Substitutions in a nanobody against serine O-acetyltransferase

The target is serine O-acetyltransferase from Alphaproteobacteria, an enzyme of cysteine biosynthesis. The site is a patch of loops that mixes histidines and other polar residues with some hydrophobic ones.

Target sequence, possibly a single domain: MQTLVRLQNVAHKLERNKITKLGARVIELIIRLVYGCYLPAGAKIDPTVHFHHNGLAVVVNKLSVIGPNCQIGPQVVLGGRSPIVGAPKLEADVVIHSGAKLIGPITLAQGCIVGANAVVISDVPAFSTAVGVPAKIIQKLT

Starting nanobody: QVQLVESGGGLVQVGGSLRLSCVVSGSTFSVSRVGWYRQAPGKRREMVADIYASGTTEYAGSVKGRFTISRDNAKKTSYLQMNNVKPEDTGVYYCRLETMNDYWGQGTQVTVSS

Predicted structure:
């Protein structure tokens, strides 16, 4: 388990209890200052997730869900889309390349790949690749 | 850095079996997708099988039902079990580790003879 992910998972558990919530705020500050990223306690991040380059410049919305074995590049944003409530949900084995922006309550299905600097505003089907601004689905390279 | 070493290639008779191994040195194997690709002389490298960190697998139609991909995360190794081999299975087999970068092995030759 990556140390950054362990810290965020502890903060996630502390967030559930009114007495321990202050501990979650402290951990969020440590993550921001030590790693230079924003991983709020509200986000659900599977212990197996890997943040390449220790999450440098990653920003995650508190309503985000990141499933098992996902890989997140630096400068990735998992953002909301005001006024719509919600944030991205990543299923298992999703790979988000550096600089990609995932916006709104979208689902990235199992094994999909998001290309570098892509802007994703729609769902991405399982085992497919999304690239560009706005992102479009391309066929899996075989 | 990350290195991939394929082994287990060689000569095999039509209808026979062969097991390829890919040993990975590197820290990201456990979250990475591992793929096996093959290339016949003068042809493009083609996907044979993929296995995700979750254990989910995908196969090319030409090998489905005959080949089985597996992985051992503790050994940082992927296996390709090739059963009921055909002449068209002849080629150089490469393993691929998909992370933020693509890593390829040097390849192992498989030759199917009658």
């Amino acid at each position: 388990m990556q140390t950054l992910v362990r810290l965020q998972n502890v903060a996630h558990k502390l967030e559930r209890n009114k007495i321990t919530k202050l501990g979650a705020r402290v951990i969020e500050l440590i993550i921001r200052l030590v790693y230079g990223c924003y991983l709020p306690a509200g986000a659900k991040i599977d212990p197996t997730v890997h943040f390449h380059h220790n999450g440098l410049a990653v920003v995650v919305n508190k309503l985000s869900v990141i499933g098992p074995n996902c890989q997140i590049g630096p400068q990735v944003v998992l953002g909301g889309r005001s006024p719509i409530v919600g944030a991205p949900k990543l299923e298992a084995d999703v790979v988000i390349h550096s600089g990609a922006k995932l916006i709104g309550p979208i689902t990235l299905a199992q094994g999909c790949i998001v290309g570098a600097n892509a802007v994703v505003i729609s769902d991405v089907p399982a085992f497919s690749t999304a690239v560009g601004v706005p992102a479009k689905i391309i066929q899996k390279l075989t | 850095q990350v290195q991939l070493v394929e082994s287990g290639g060689g000569l095999v008779q039509v209808g026979g079996s062969l097991r390829l191994s890919c040993v990975v040195s590197g820290s990201t194997f456990s979250v990475s997708r591992v793929g096996w690709y093959r290339q016949a002389p003068g042809k493009r490298r083609e996907m044979v099988a993929d296995i995700y960190a979750s254990g989910t697998t995908e196969y090319a139609g030409s090998v489905k039902g005959r080949f089985t991909i597996s992985r051992d995360n503790a050994k940082k190794t992927s296996y390709l079990q090739m059963n009921n081999v055909k002449p068209e299975d002849t080629g150089v087999y490469y393993c691929r580790l998909e992370t933020m970068n693509d890593y390829w092995g040097q390849g192992t030759q498989v030759t199917v003879s009658s």

Numbering is sequential along each chain and follows no antibody scheme. All structures and binding effects here come from computation, and none has been measured. Each candidate makes substitutions in the incumbent, the best nanobody so far, and is compared with it.

1. What happens with S30M and Y52D? The nanobody's S30, in CDR1, grazes target N69, while Y52, in CDR2, rests against target D93, G111 and F127. Computed binding goes down sharply, and no reliable pose emerges. Trading an aromatic ring for a negative charge beside D93 is a likely cause, though S30M may contribute.

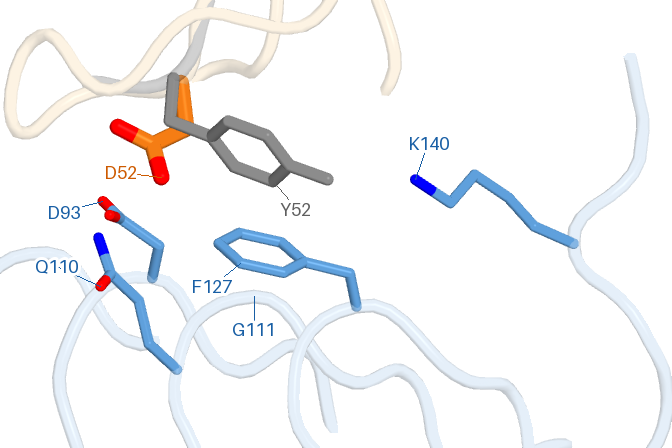
Y52D laid onto the incumbent's pose, with the old side chain gray, the new one orange, and target residues including D93, G111 and F127 blue. These views use one predicted model apiece and draw its polar contacts as dashes; the text goes by what most predictions agree on, which may be fewer bonds.

2. Does T99S in CDR3 make a difference? The threonine lightly brushes target H52, Q71 and H97. The substitution is predicted to be neutral, so the incumbent stays. Serine still skims Q71 and H97, while nanobody Y52 and T56 lose their packing on target G111 and F127, respectively. Threonine's methyl group seems to add little.

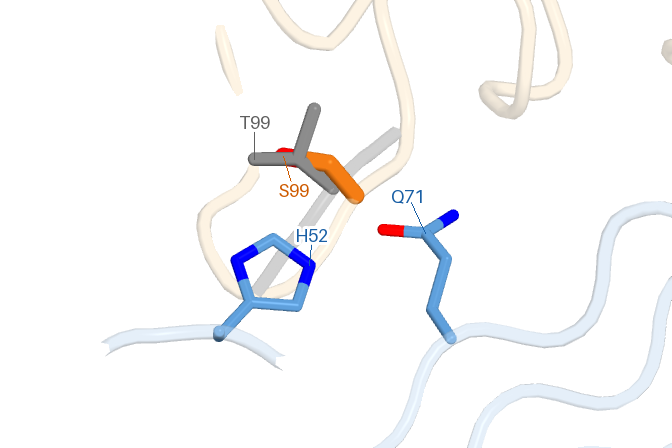
T99S beside target H52 and Q71.

3. How do S32M and S54H fare together? S32, in CDR1, just reaches target Q71. S54, in CDR2, hydrogen-bonds to target D93 and Q110, and its backbone also bonds to D93. The modelled interaction gets much weaker, with no dependable placement. Either larger side chain could crowd this polar surface.

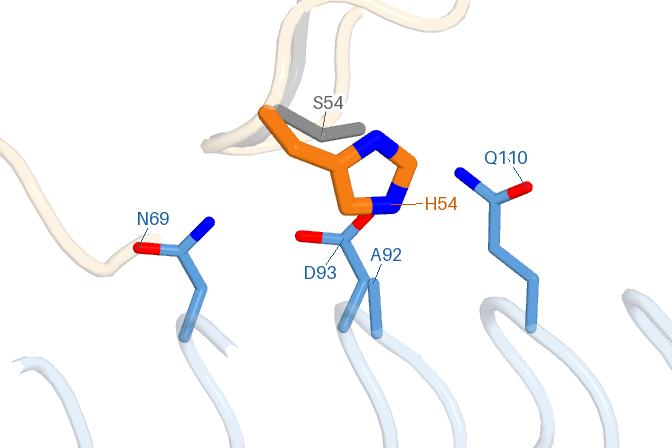
S54H overlaid on the incumbent's pose, near target N69, A92, D93 and Q110.

4. What about S54D with T99I? S54 bonds to target D93 and Q110, and T99 lies at the fringe of target H52, Q71 and H97. The pair is predicted to be strongly deleterious, and the pose is uncertain. Repulsion between the new aspartate and D93 is plausible, but cannot be separated from isoleucine's added bulk.

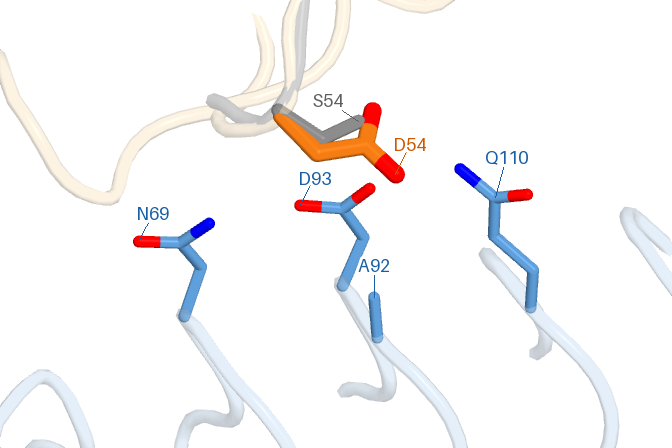
S54D placed on the incumbent's pose, with target N69, A92, D93 and Q110.

5. What follows from A53T and M100L? A53, in CDR2, sits against target N69, and M100, in CDR3, nestles among target H52, Q71, I72, G73 and H97. Computed binding goes far down, leaving no trustworthy pose. Branched leucine may fit less well than flexible methionine, or threonine may be too large beside N69.

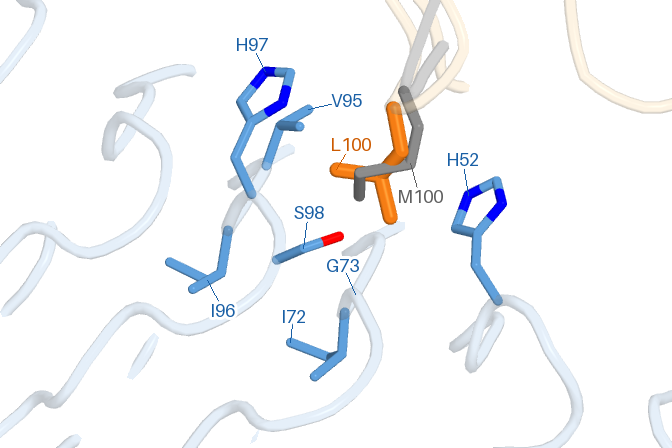
M100L among target H52, I72, G73 and H97.

6. What does reversing a charge with E58K do? This CDR2 glutamate forms a salt bridge with target K140. The modelled interaction gets stronger, and the candidate becomes the incumbent. Lysine gives up the salt bridge and lies against target F127. Its long chain can suit an aromatic neighbour, but the contacts alone do not explain the gain.

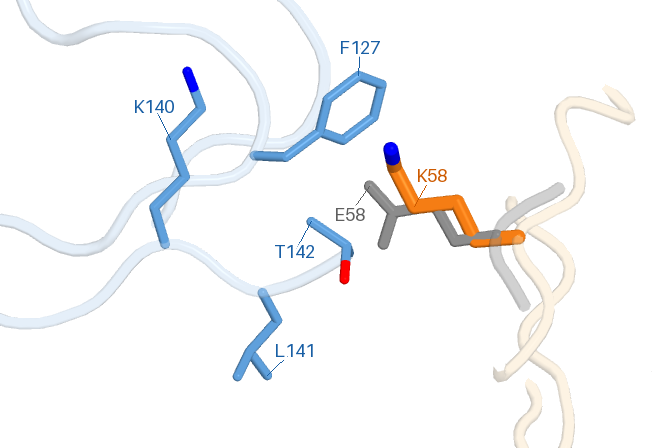
E58K near target F127, K140, L141 and T142.

7. Where do S30A and Y52K lead? S30 has a glancing contact with target N69, and Y52 covers target D93, G111 and F127. Computed binding goes down steeply, and the nanobody cannot be placed reliably. Although lysine's charge complements D93, it probably cannot replace the ring's broad surface; S30A remains a possible contributor.

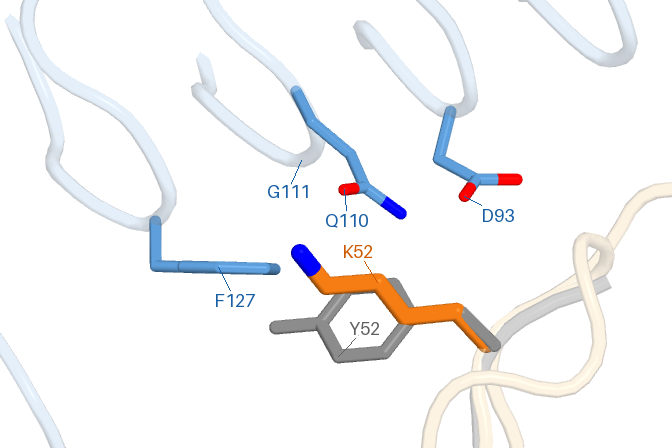
Y52K superimposed on the incumbent's pose, with target D93, Q110, G111 and F127.

8. How does the interface respond to V31H and T56Q? V31, in CDR1, contacts target H50, N69 and Q71, with a backbone hydrogen bond to Q71. T56, in CDR2, bonds to target Q110 and leans on F127. Together they are predicted to be highly deleterious, yielding no convincing pose. Either longer side chain might disturb a close fit.

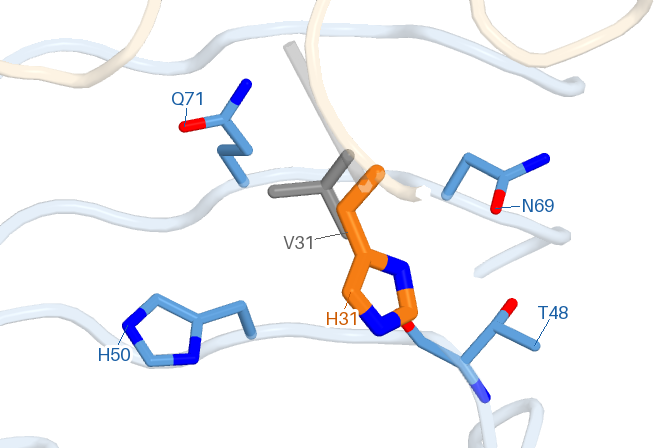
V31H beside target T48, H50, N69 and Q71.

9. What does A53H do by itself? The alanine's methyl group meets target N69. The modelled interaction gets far weaker, and no pose is credible. As this is the only substitution, it suggests that position 53 has too little room for a ring.

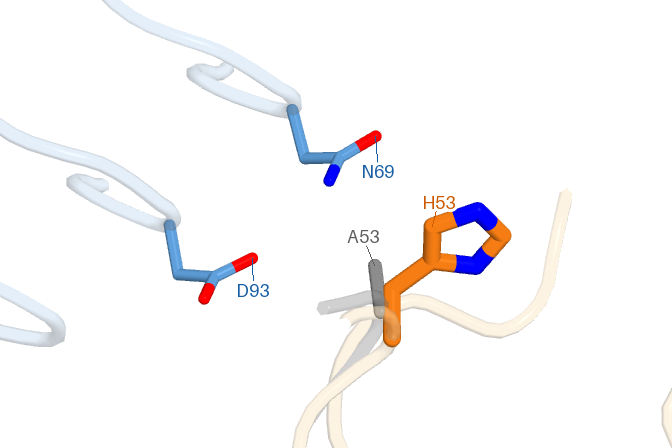
A53H with target N69 and D93.

10. What comes of V31I with T99G? V31 lies against target H50, N69 and Q71, while T99 skims target Q71 and H97. Computed binding goes up, and both substitutions are carried forward. Isoleucine keeps the same partners but loses the backbone hydrogen bond to Q71, while nanobody M100 gains one. Glycine brushes target Q71, V95 and H97. Fuller packing at 31 or a more pliable CDR3 could be responsible.

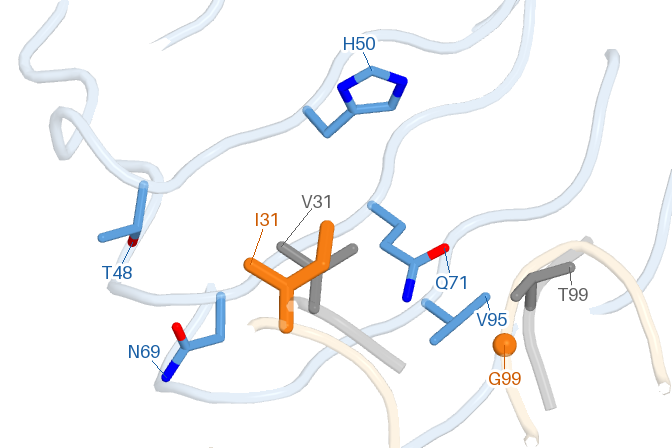
V31I and T99G with target T48, H50, N69, Q71 and V95.

11. How do I31S and Y52F compare with the incumbent? I31 presses on target H50, N69 and Q71, and Y52 on target D93, G111 and F127. The combination is predicted to be severely deleterious. Serine only grazes N69 and Q71, while phenylalanine keeps D93 and F127 but loses G111. Lost packing at 31 looks the likelier cause, though tyrosine's hydroxyl may also matter.

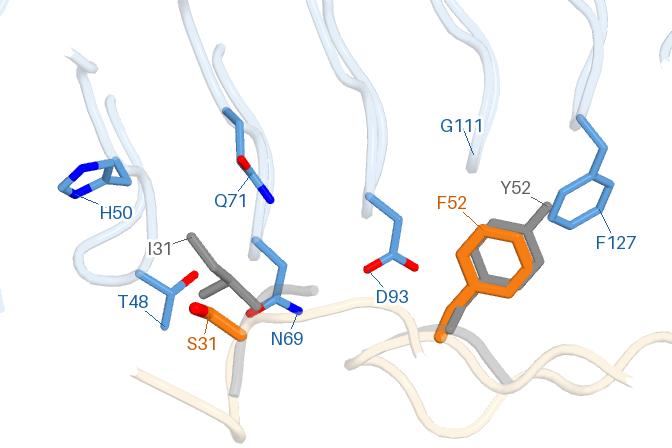
Y52F and I31S with target H50, N69, Q71, D93, G111 and F127.

12. What is the effect of S54T and M100S? S54 bonds to target D93 and Q110, while M100 spans target H52, Q71, I72, G73 and H97. The modelled interaction gets much weaker, with no settled pose. Serine probably leaves methionine's space unfilled, and threonine's extra methyl may hinder the bonds at 54.

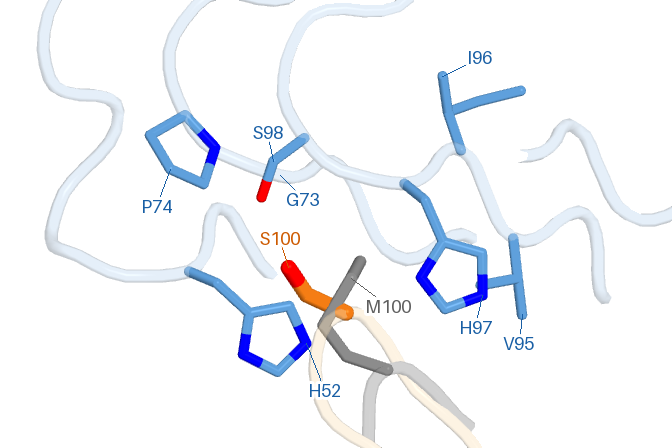
M100S amid target H52, G73, V95 and H97.

13. What if K58E and G99T restore two starting residues? K58 rests on target F127, and G99 lightly meets target Q71, V95 and H97. Computed binding goes down a long way. Glutamate still contacts F127 and threonine brushes Q71 and H97, but nanobody M100 loses its backbone bond to Q71. Since I31 remains, this hints that glycine permits that bond, although the two reversions are not separated.

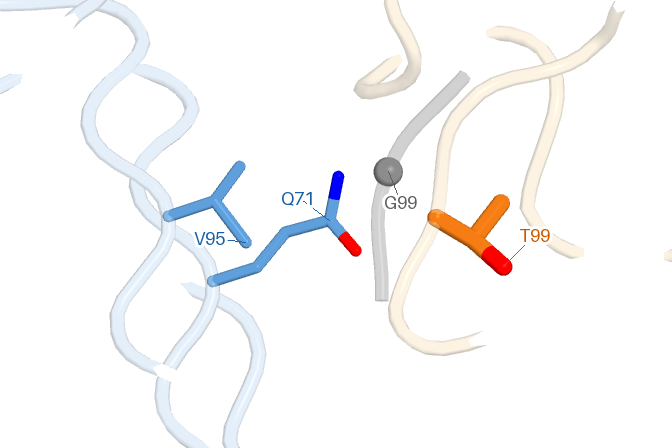
G99T next to target Q71 and V95.

14. How do A53G and E98Q play out? A53 sits on target N69, and E98, in CDR3, just reaches target Q71. The pair is predicted to be beneficial and joins the incumbent. Glycine merely skims target N69 and D93, and glutamine skims Q71. Elsewhere, nanobody T28 now packs against target H50 and nanobody S32 hydrogen-bonds to Q71, while Y52 and T56 lose their packing on target G111 and F127. Either substitution may let CDR1 settle closer.

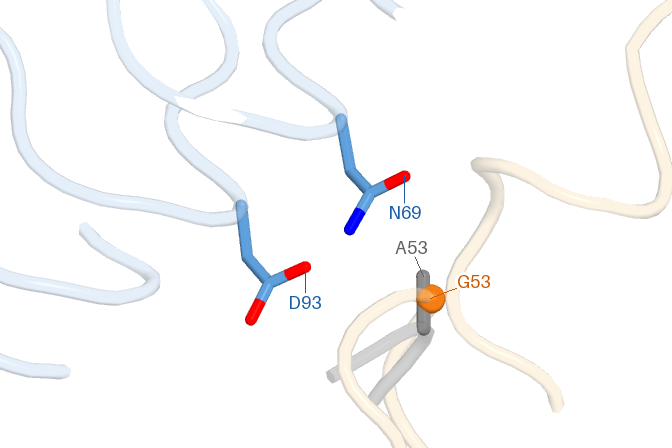
A53G beside target N69 and D93.

15. What do S54E and M100W bring? S54 bonds to target D93 and Q110, and M100 lies among target H52, Q71, I72, G73 and H97. Computed binding goes down greatly. Glutamate meets target A92 and keeps bonds to Q110 and, through the backbone, D93, but puts like charges close together. Tryptophan contacts target H52, G73, P74 and H97, losing Q71 and I72, and the nanobody's T28 and S32 contacts disappear. Repulsion and excess bulk may both contribute.

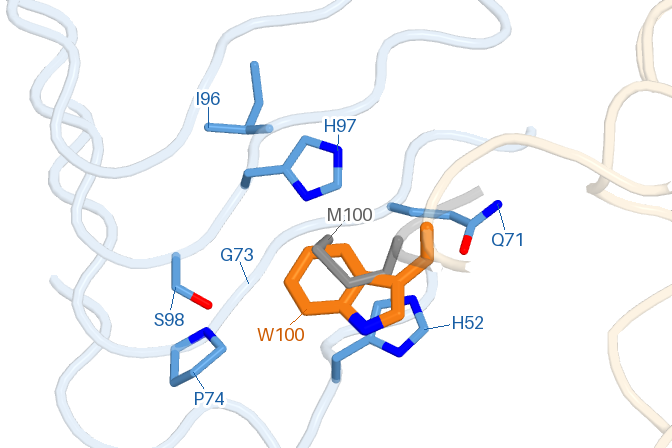
M100W among target H52, Q71, G73, P74 and H97.

16. What does S54H do alone? The serine hydrogen-bonds to target D93 and Q110. The modelled interaction gets weaker, and the incumbent stays. Histidine leans on target P68 and A92 and keeps the backbone bond to D93, but the side-chain bonds vanish. Nanobody Y52 regains target G111, while T28 leaves target H50. The added packing apparently cannot repay the loss of serine's hydroxyl.

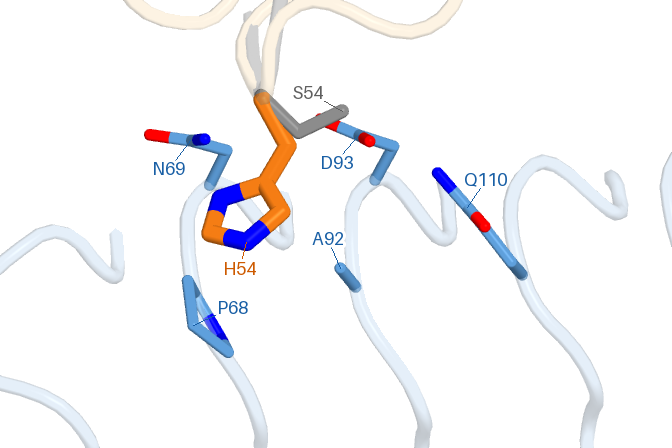
S54H with target P68, N69, A92, D93 and Q110.

The best design overall is candidate 14, which carries V31I, A53G, E58K, E98Q and T99G. Its modelled interaction is far stronger than that of the starting nanobody, and its interface is predicted with confidence.

Final nanobody: QVQLVESGGGLVQVGGSLRLSCVVSGSTFSISRVGWYRQAPGKRREMVADIYGSGTTKYAGSVKGRFTISRDNAKKTSYLQMNNVKPEDTGVYYCRLQGMNDYWGQGTQVTVSS

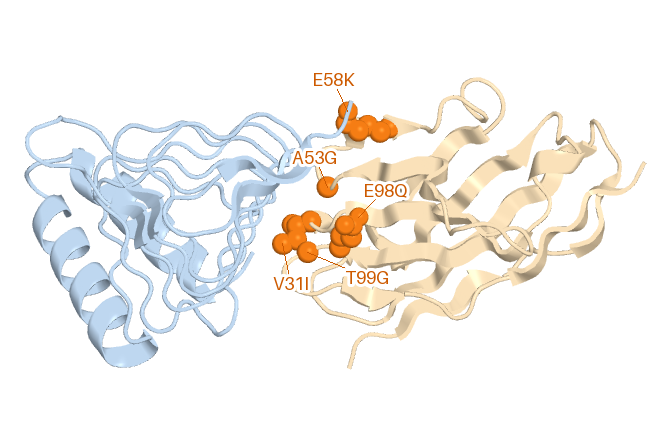
The whole final complex, with the target pale blue, the nanobody pale orange, and side chains that differ from the start as orange spheres.

What does this target want from a binder? The predictions favor a branched hydrophobic residue at nanobody position 31 against target H50, N69 and Q71, tyrosine at 52 against target D93 and F127, and serine at 54 bonding to target D93 and Q110. They also favor a flexible methionine at 100 between target H52 and H97, though the evidence at 31, 52 and 100 comes only from paired substitutions. Nanobody T28, S32 and T56 add supporting contacts, and lysine is preferred to glutamate at 58. Small residues seem to suit 53 and 99, with each glycine arriving alongside another change.

The predictions argue most directly against histidine at 53 or 54. Less directly, they discourage acidic side chains near target D93, losing the ring at 52, polar replacements at 31, and shrinking, branching or enlarging the methionine at 100.